# Mutational analysis of a minibinder against a Chitinophaga LytTR-type protein

The starting design was a 94-residue minibinder modelled against an HTH LytTR-type domain-containing protein from Chitinophaga, possibly represented by a single domain.

Target sequence: MLKLASFYTSWEGQSTRIALEELMFVEIMEDSCVLHLEDSRVMSDNGAEKIMSYLPEDSFLRVRHKYMINLKYVTDINEDYVYVGTIRIALRSRVQRMN

Starting design: MAEEEVEVRVGDRVYRARLRAERDEDGDIVLEVSAPSRSAIFEVVDAAEKHGRIILDPDAEIKRIPGGWYSRVIYVEADEDPEELLRLLRELLR

Backbone model:
Amino acid sequence: MLKLASFYTSWEGQSTRIALEELMFVEIMEDSCVLHLEDSRVMSDNGAEKIMSYLPEDSFLRVRHKYMINLKYVTDINEDYVYVGTIRIALRSRVQRMN
Amino acid sequence: MAEEEVEVRVGDRVYRARLRAERDEDGDIVLEVSAPSRSAIFEVVDAAEKHGRIILDPDAEIKRIPGGWYSRVIYVEADEDPEELLRLLRELLR
């Protein structure tokens, strides 16, 4: 059992404490991450590698190179989706043009 | 296709955001959000999540678009027509 309960991350010079038990998933972007918590979103200017170093590998599911999902919050998985609370993360692209 | 312009509060700032919505072949609403702030886009995403279940697609990332704006597409499971969804989101964002 890991003893990590929280970690700190930064956004524009400000530090924010992240409780791992409240972290639903990490969304990885080119130059930053979005930490999706139960009731909020926290921007982080830390790179994906640093954020992932805080995450227990046994507790998080990686979806492509875009999401790290806390298994605690996963309610279902099928071949098309990972269900995380009220959010579904597509395992296969659904990109459709609005044109 | 429904379109609305809404005001989105982020802290002590207010941004204009453009919302476009259209029902897709799977019965979900494809919601495109454009705003001059990524934080404003996430406020709209939060409002959509409060209203209904949303779907994130790893290939539908936030994109930088002309004029210093950003754009993102999400999918929303909603029984409302696209126009009704946009009106509800406007109310949630007030």
């Amino acid at each position: 059992m890991l003893k990590l309960a929280s970690f700190y991350t930064s956004w524009e010079g400000q530090s924010t404490r992240i409780a791992l038990e409240e972290l639903m998933f990490v969304e990885i972007m080119e130059d930053s991450c979005v930490l999706h918590l139960e009731d909020s979103r926290v921007m982080s200017d830390n790179g994906a590698e640093k954020i992932m170093s805080y995450l227990p590998e046994d507790s998080f599911l990686r979806v492509r190179h875009k999401y790290m999902i806390n298994l605690k919050y996963v309610t279902d998985i099928n071949e098309d989706y990972v269900y995380v609370g009220t959010i579904r993360i597509a395992l296969r692209s659904r990109v459709q043009r609005m044109n | 296709m429904a379109e609305e312009e809404v005001e989105v509060r982020v802290g002590d700032r207010v941004y204009r955001a453009r919302l476009r919505a259209e029902r897709d072949e799977d019965g979900d609403i494809v919601l495109e959000v454009s705003a001059p702030s990524r934080s404003a886009i996430f406020e709209v995403v939060d409002a959509a999540e409060k209203h209904g279940r949303i779907i994130l697609d790893p290939d539908a990332e936030i994109k930088r678009i002309p004029g210093g704006w950003y754009s993102r597409v999400i999918y929303v499971e909603a029984d409302e027509d696209p126009e009704e969804l946009l009106r509800l989101l406007r109310e949630l964002l007030r």

The binder's fourth strand, through I54 and L56, paired with the target backbone along T86 to A90, and the following loop lay against target R64, K66 and S93 to V95. Its first helix faced the target sheet around V34, R41 and M43, while binder D24, D26 and D28 gathered around target R94.

All structures and binding effects described here were computed, not measured, and may be mistaken. Each candidate was compared with the parent sequence, the best design up to that point.

## 1. D24->N

D24->N, in the binder's second strand, left predicted binding about the same. The aspartate had formed a salt bridge with target R94, which the neutral asparagine only grazed. Binder D26 and D28 may have supplied enough negative charge there. The parent sequence was kept.

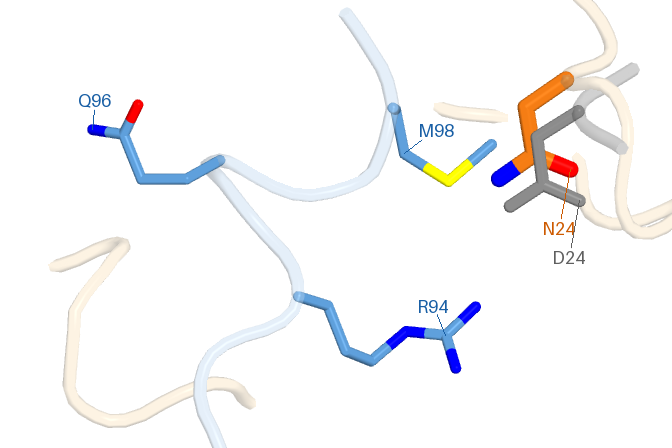
D24->N near target R94, Q96 and M98, with the old side chain gray, the new one orange and target residues blue. Here and below, any dashes link polar atoms that lie close in one sampled model; some don't hold up in repeat predictions, and the text doesn't count them.

## 2. E61->A

The loop mutation E61->A scored level with the parent sequence and was not retained. Alanine gave up the packing and salt bridge with target K66, and binder R53 left target R88. The charge pair with K66 therefore seemed dispensable.

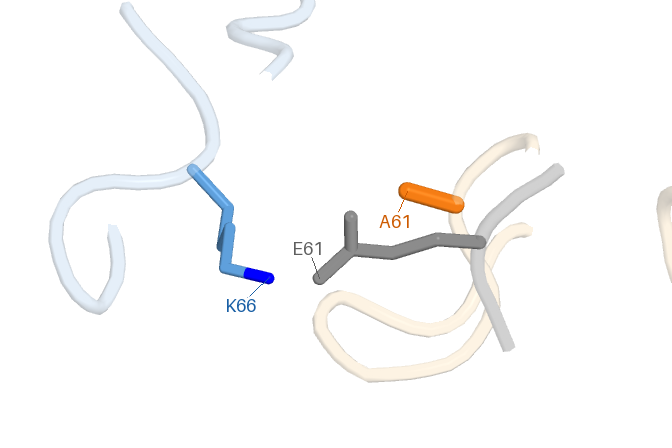
E61->A beside target K66.

## 3. A21->K and E61->D

Combining A21->K with E61->D made no clear difference to the calculation, so the parent sequence stood. Binder position 21, in the second strand, had no lasting target contact as either residue. The shorter D61 kept the salt bridge to target K66 without the packing, consistent with a tolerant position.

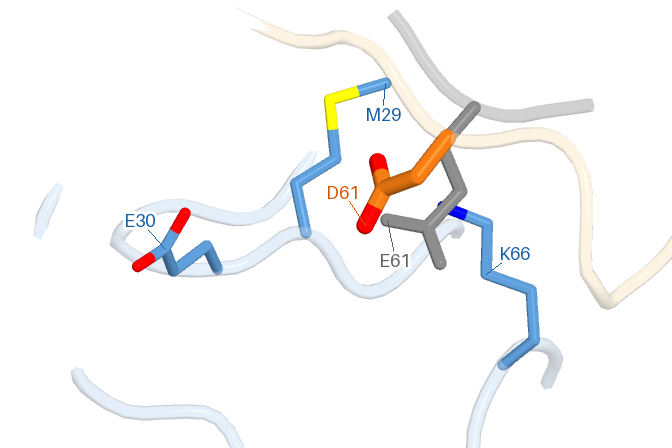
E61->D with target M29, E30 and K66.

## 4. D57->P and E77->L

The candidate carrying the loop mutations D57->P and E77->L was a poorer predicted binder and was set aside. It could not be placed reliably on the target. Binder D57 had hydrogen-bonded to the backbone of target R94 and V95, and binder E77 had paired with target R88. Neither proline nor leucine can supply these polar interactions, but their individual effects were not separated.

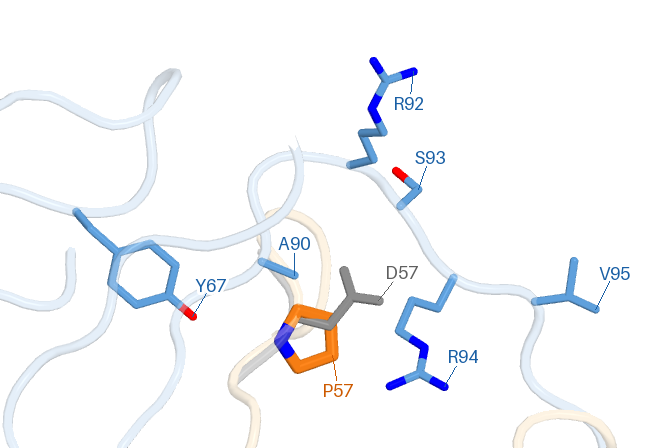
D57->P with target Y67, A90 and R92 to V95.

## 5. E49->I

With E49->I, in the first helix, predicted binding was much stronger, and this candidate became the parent sequence. The glutamate had made a salt bridge with target R41, hydrogen-bonded to T86 and rested against I87. Isoleucine instead packed against I87 and R41, while binder F42 gained contact with target M29. An arginine has a hydrocarbon stem, and covering it alongside I87 probably suited this site better than enclosing a charged group.

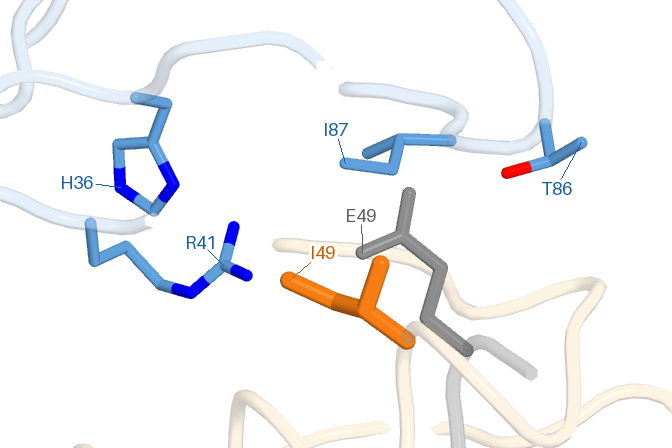
E49->I among target H36, R41, T86 and I87.

## 6. L56->I

L56->I, in the fourth strand, was disfavored by the calculation and dropped. Both residues packed against target F25, Y67 and I87 and made backbone hydrogen bonds with R88 and A90, so the contacts did not explain the result. Isoleucine branches closer to the backbone and may have fitted less well.

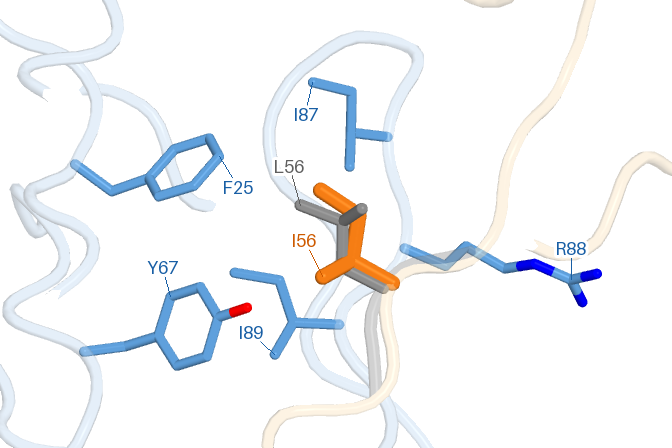
L56->I with target F25, Y67, I87, R88 and I89.

## 7. D46->K

The helix mutation D46->K gave a far poorer predicted binder and was discarded. No dependable binding arrangement emerged. The aspartate had formed a salt bridge with target R41, so lysine presumably replaced an attraction with a repulsion.

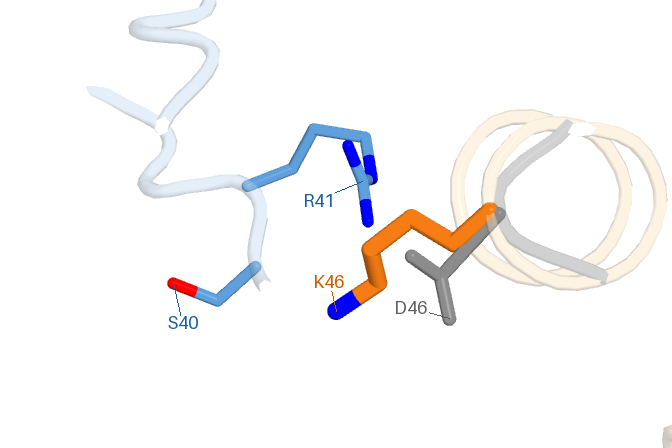
D46->K laid onto the earlier design's pose, beside target S40 and R41.

## 8. I49->F and L56->R

Together, I49->F and L56->R were greatly inferior by the score, and neither was kept. The position of the binder became uncertain. Phenylalanine may have crowded the space by target R41 and I87, while arginine brought charge to the hydrophobic patch of target F25, Y67 and I87. Either could have been responsible.

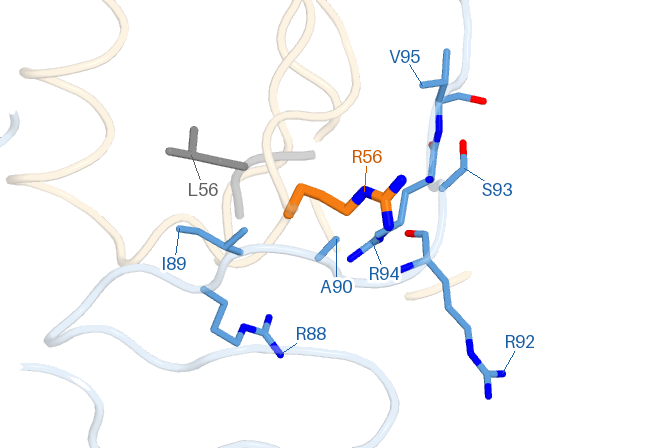
L56->R laid onto the earlier design's pose, with target R88 to A90 and R92 to V95.

## 9. R38->K

Predicted binding was essentially unchanged by R38->K, in the first helix, and the parent sequence remained. Lysine preserved the salt bridge with target D31, suggesting that either basic side chain could serve.

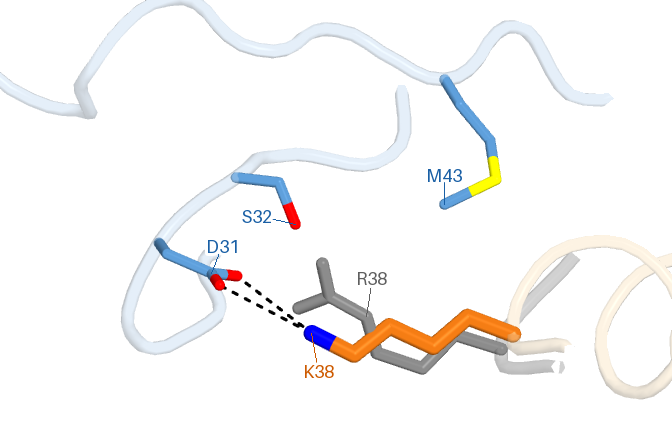
R38->K near target D31, S32 and M43.

## 10. A21->Y

A21->Y weakened predicted binding and was not adopted. The alanine had only brushed target M98, and tyrosine found no stable partner. Binder M1 and R20 lost their packing on M98, although binder E25 gained a salt bridge with target R97. The effect may thus have been indirect.

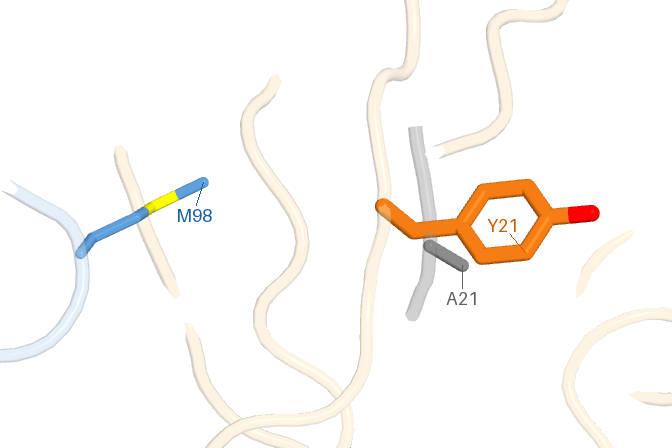
A21->Y near target M98.

## 11. A21->I

A21->I was inferior by the score and was also left behind. Isoleucine made no persistent target contact, and binder M1, R20 and V30 all parted from target M98. Large hydrophobic residues here may have disturbed neighbouring contacts. Size alone was an unlikely cause, since lysine had been tolerated in candidate 3, albeit in a different background.

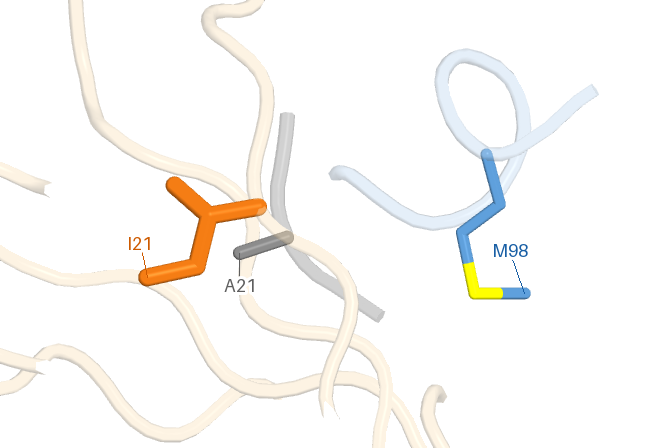
A21->I near target M98.

## 12. E43->K and G52->Y

The calculation strongly favored the pair E43->K and G52->Y, which entered the parent sequence together. Neither old residue had held a target contact. In the binder's helix, K43 still made none, and in the following loop Y52 only skimmed target T86. Binder K50 gained a hydrogen bond to the backbone of target D39, while packing on target M98 was lost. These contacts hardly accounted for so large a gain, and neither mutation could be credited alone.

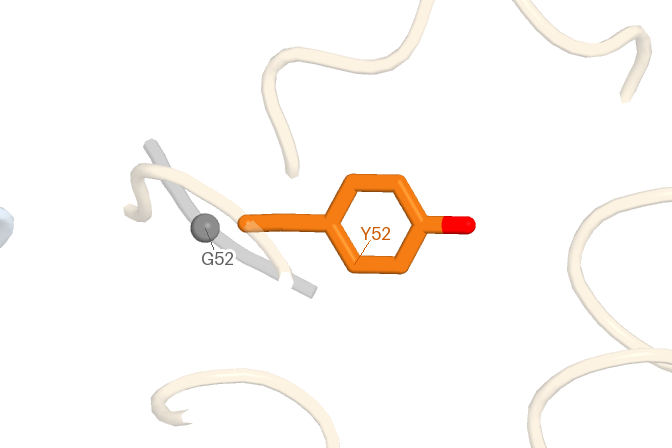
G52->Y, with no target residue close enough to be drawn.

## 13. D28->E and D46->E

Predicted binding was much weaker with D28->E and D46->E, so both were rejected. Binder residue 28, in the third strand, switched its salt bridge from target R94 to R88. E46 lost its hold on target R41, and the bond from binder K50 to target D39 disappeared. Both charges were conserved, which pointed to side-chain length, though not to which position mattered more.

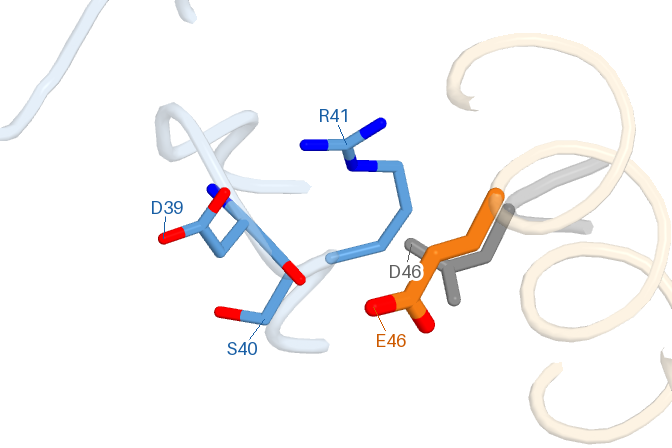
D46->E with target D39, S40 and R41.

## 14. D46->I

D46->I was heavily disfavored by the calculation and was not carried forward. Isoleucine still packed on target R41 but could not form the salt bridge. Binder S39, I49 and K50 also lost their contacts with target W11, R41 and D39, respectively. The kind of exchange that had helped at binder position 49 thus failed here, perhaps because the short acid anchored the helix.

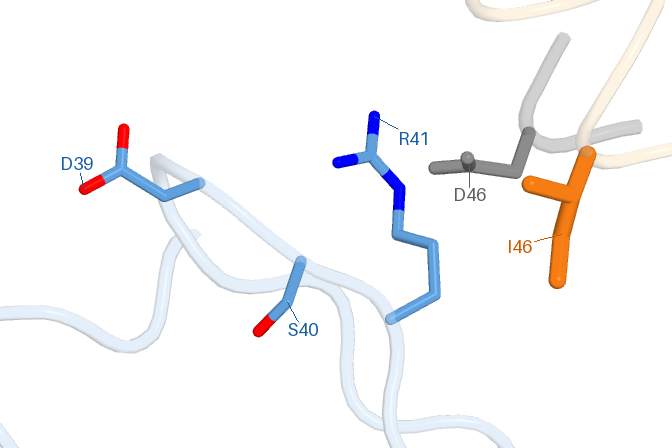
D46->I with target D39, S40 and R41.

## 15. F42->Y

F42->Y, in the first helix, produced a better predicted binder and became the parent sequence. The ring retained its packing on target E27, V34 and M43, and the added hydroxyl allowed a hydrogen bond to E27. Binder R72 also gained a hydrogen bond to target Y67. Tyrosine appeared to suit a hydrophobic surface with an acid at its edge.

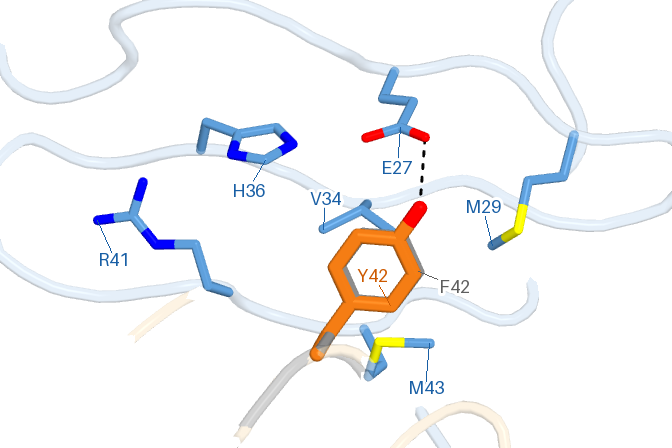
F42->Y among target E27, M29, V34, H36, R41 and M43.

## 16. Y42->E

Y42->E proved far inferior by the score, and tyrosine was retained. Glutamate still touched target V34 and M43, but placed a negative charge near target E27, where the hydrogen bond had been. Repulsion and the loss of the ring probably both contributed.

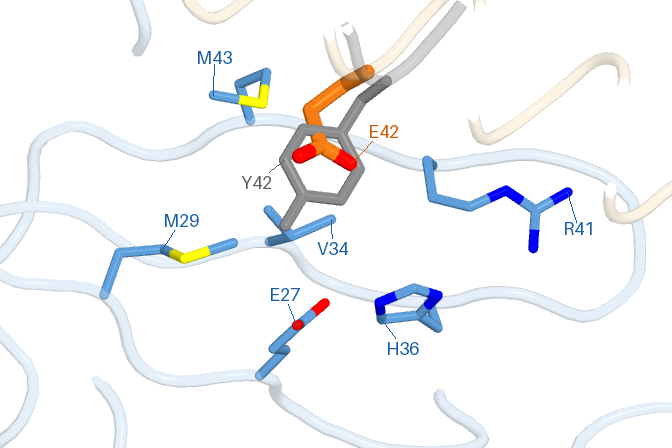
Y42->E among target E27, M29, V34, H36, R41 and M43.

## 17. K50->D and I55->S

The combination of K50->D and I55->S greatly weakened predicted binding and was abandoned. In the binder's helix, D50 could not replace the lysine's hydrogen bond to the backbone of target D39. In the fourth strand, I55 had packed against target Y81, R88 and R94, whereas serine reached only R88, to which it hydrogen-bonded. Either loss might have mattered, and a new salt bridge from binder D28 to target R88 did not compensate.

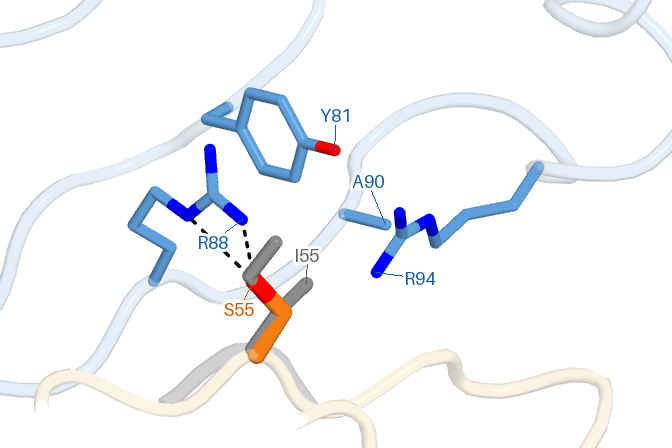
I55->S with target Y81, R88, A90 and R94.

## 18. I54->V

I54->V, in the fourth strand, was neither favored nor disfavored, and the parent sequence was kept. Valine lost the packing on target I87 but maintained the backbone hydrogen bonds with T86 and R88. This position seemed to contribute mainly through strand pairing.

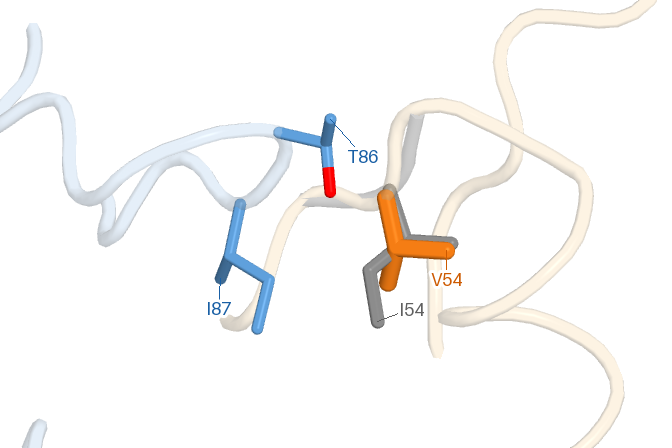
I54->V beside target T86 and I87.

## 19. Y42->W

Y42->W made a much poorer predicted binder and was not retained. Tryptophan extended the packing to target H36 and R41 but lost the hydrogen bond to E27. Binder D46 no longer packed on R41, and binder K50 and R72 lost their bonds to target D39 and Y67. Since phenylalanine had also lacked the E27 bond, the larger ring probably added to the penalty by displacing its neighbours.

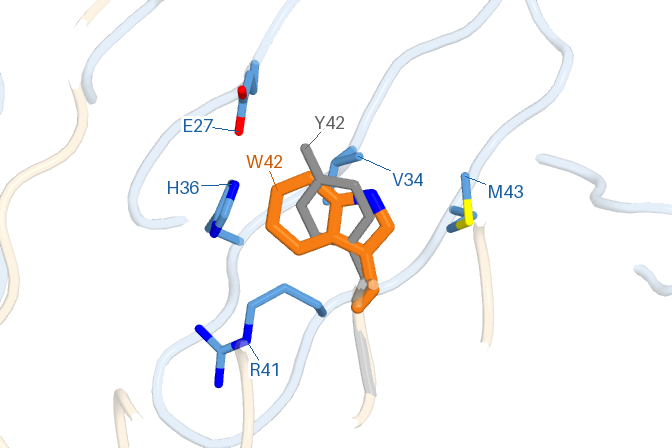
Y42->W among target E27, V34, H36, R41 and M43.

## The final design and the target's preferences

Candidate 15 was the best overall, carrying F42->Y, E43->K, E49->I and G52->Y. Its predicted binding was far stronger than that of the starting design, and its interface was modelled with confidence.

Final design: MAEEEVEVRVGDRVYRARLRAERDEDGDIVLEVSAPSRSAIYKVVDAAIKHYRIILDPDAEIKRIPGGWYSRVIYVEADEDPEELLRLLRELLR

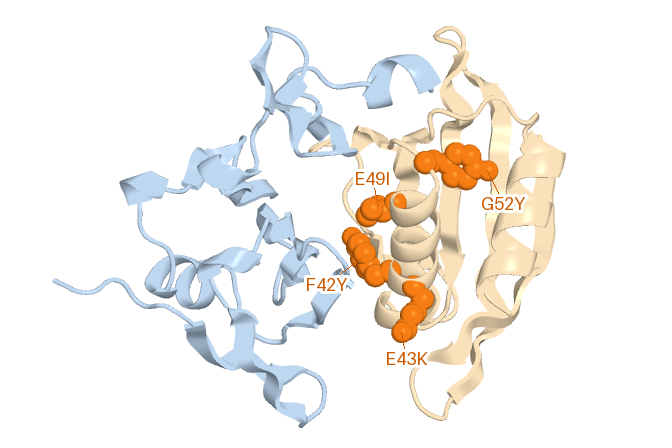
The whole final complex, with the target pale blue, the binder pale orange and the side chains that differ from the start as orange spheres.

On the binder's helix, the predictions favored tyrosine at 42, covering target V34 and M43 while bonding to E27; aspartate at 46, paired with target R41; and isoleucine at 49, against target R41 and I87. Binder K43 and Y52 were favored as a pair, for unclear reasons.

On the strand pairing with the target, the predictions preferred leucine to isoleucine at binder position 56, against target F25, Y67 and I87. Binder I55 and D57, along with K50 and E77 elsewhere, appeared worth preserving, although each was changed only alongside another residue. Binder positions 24, 38, 54 and 61 tolerated the substitutions tried.

The predictions argued against an acid or an oversized ring at binder position 42, a basic or hydrophobic residue at 46, and large hydrophobic residues at 21. Lengthening the acids at 28 and 46 together was also disfavored, as was combining phenylalanine at 49 with arginine at 56.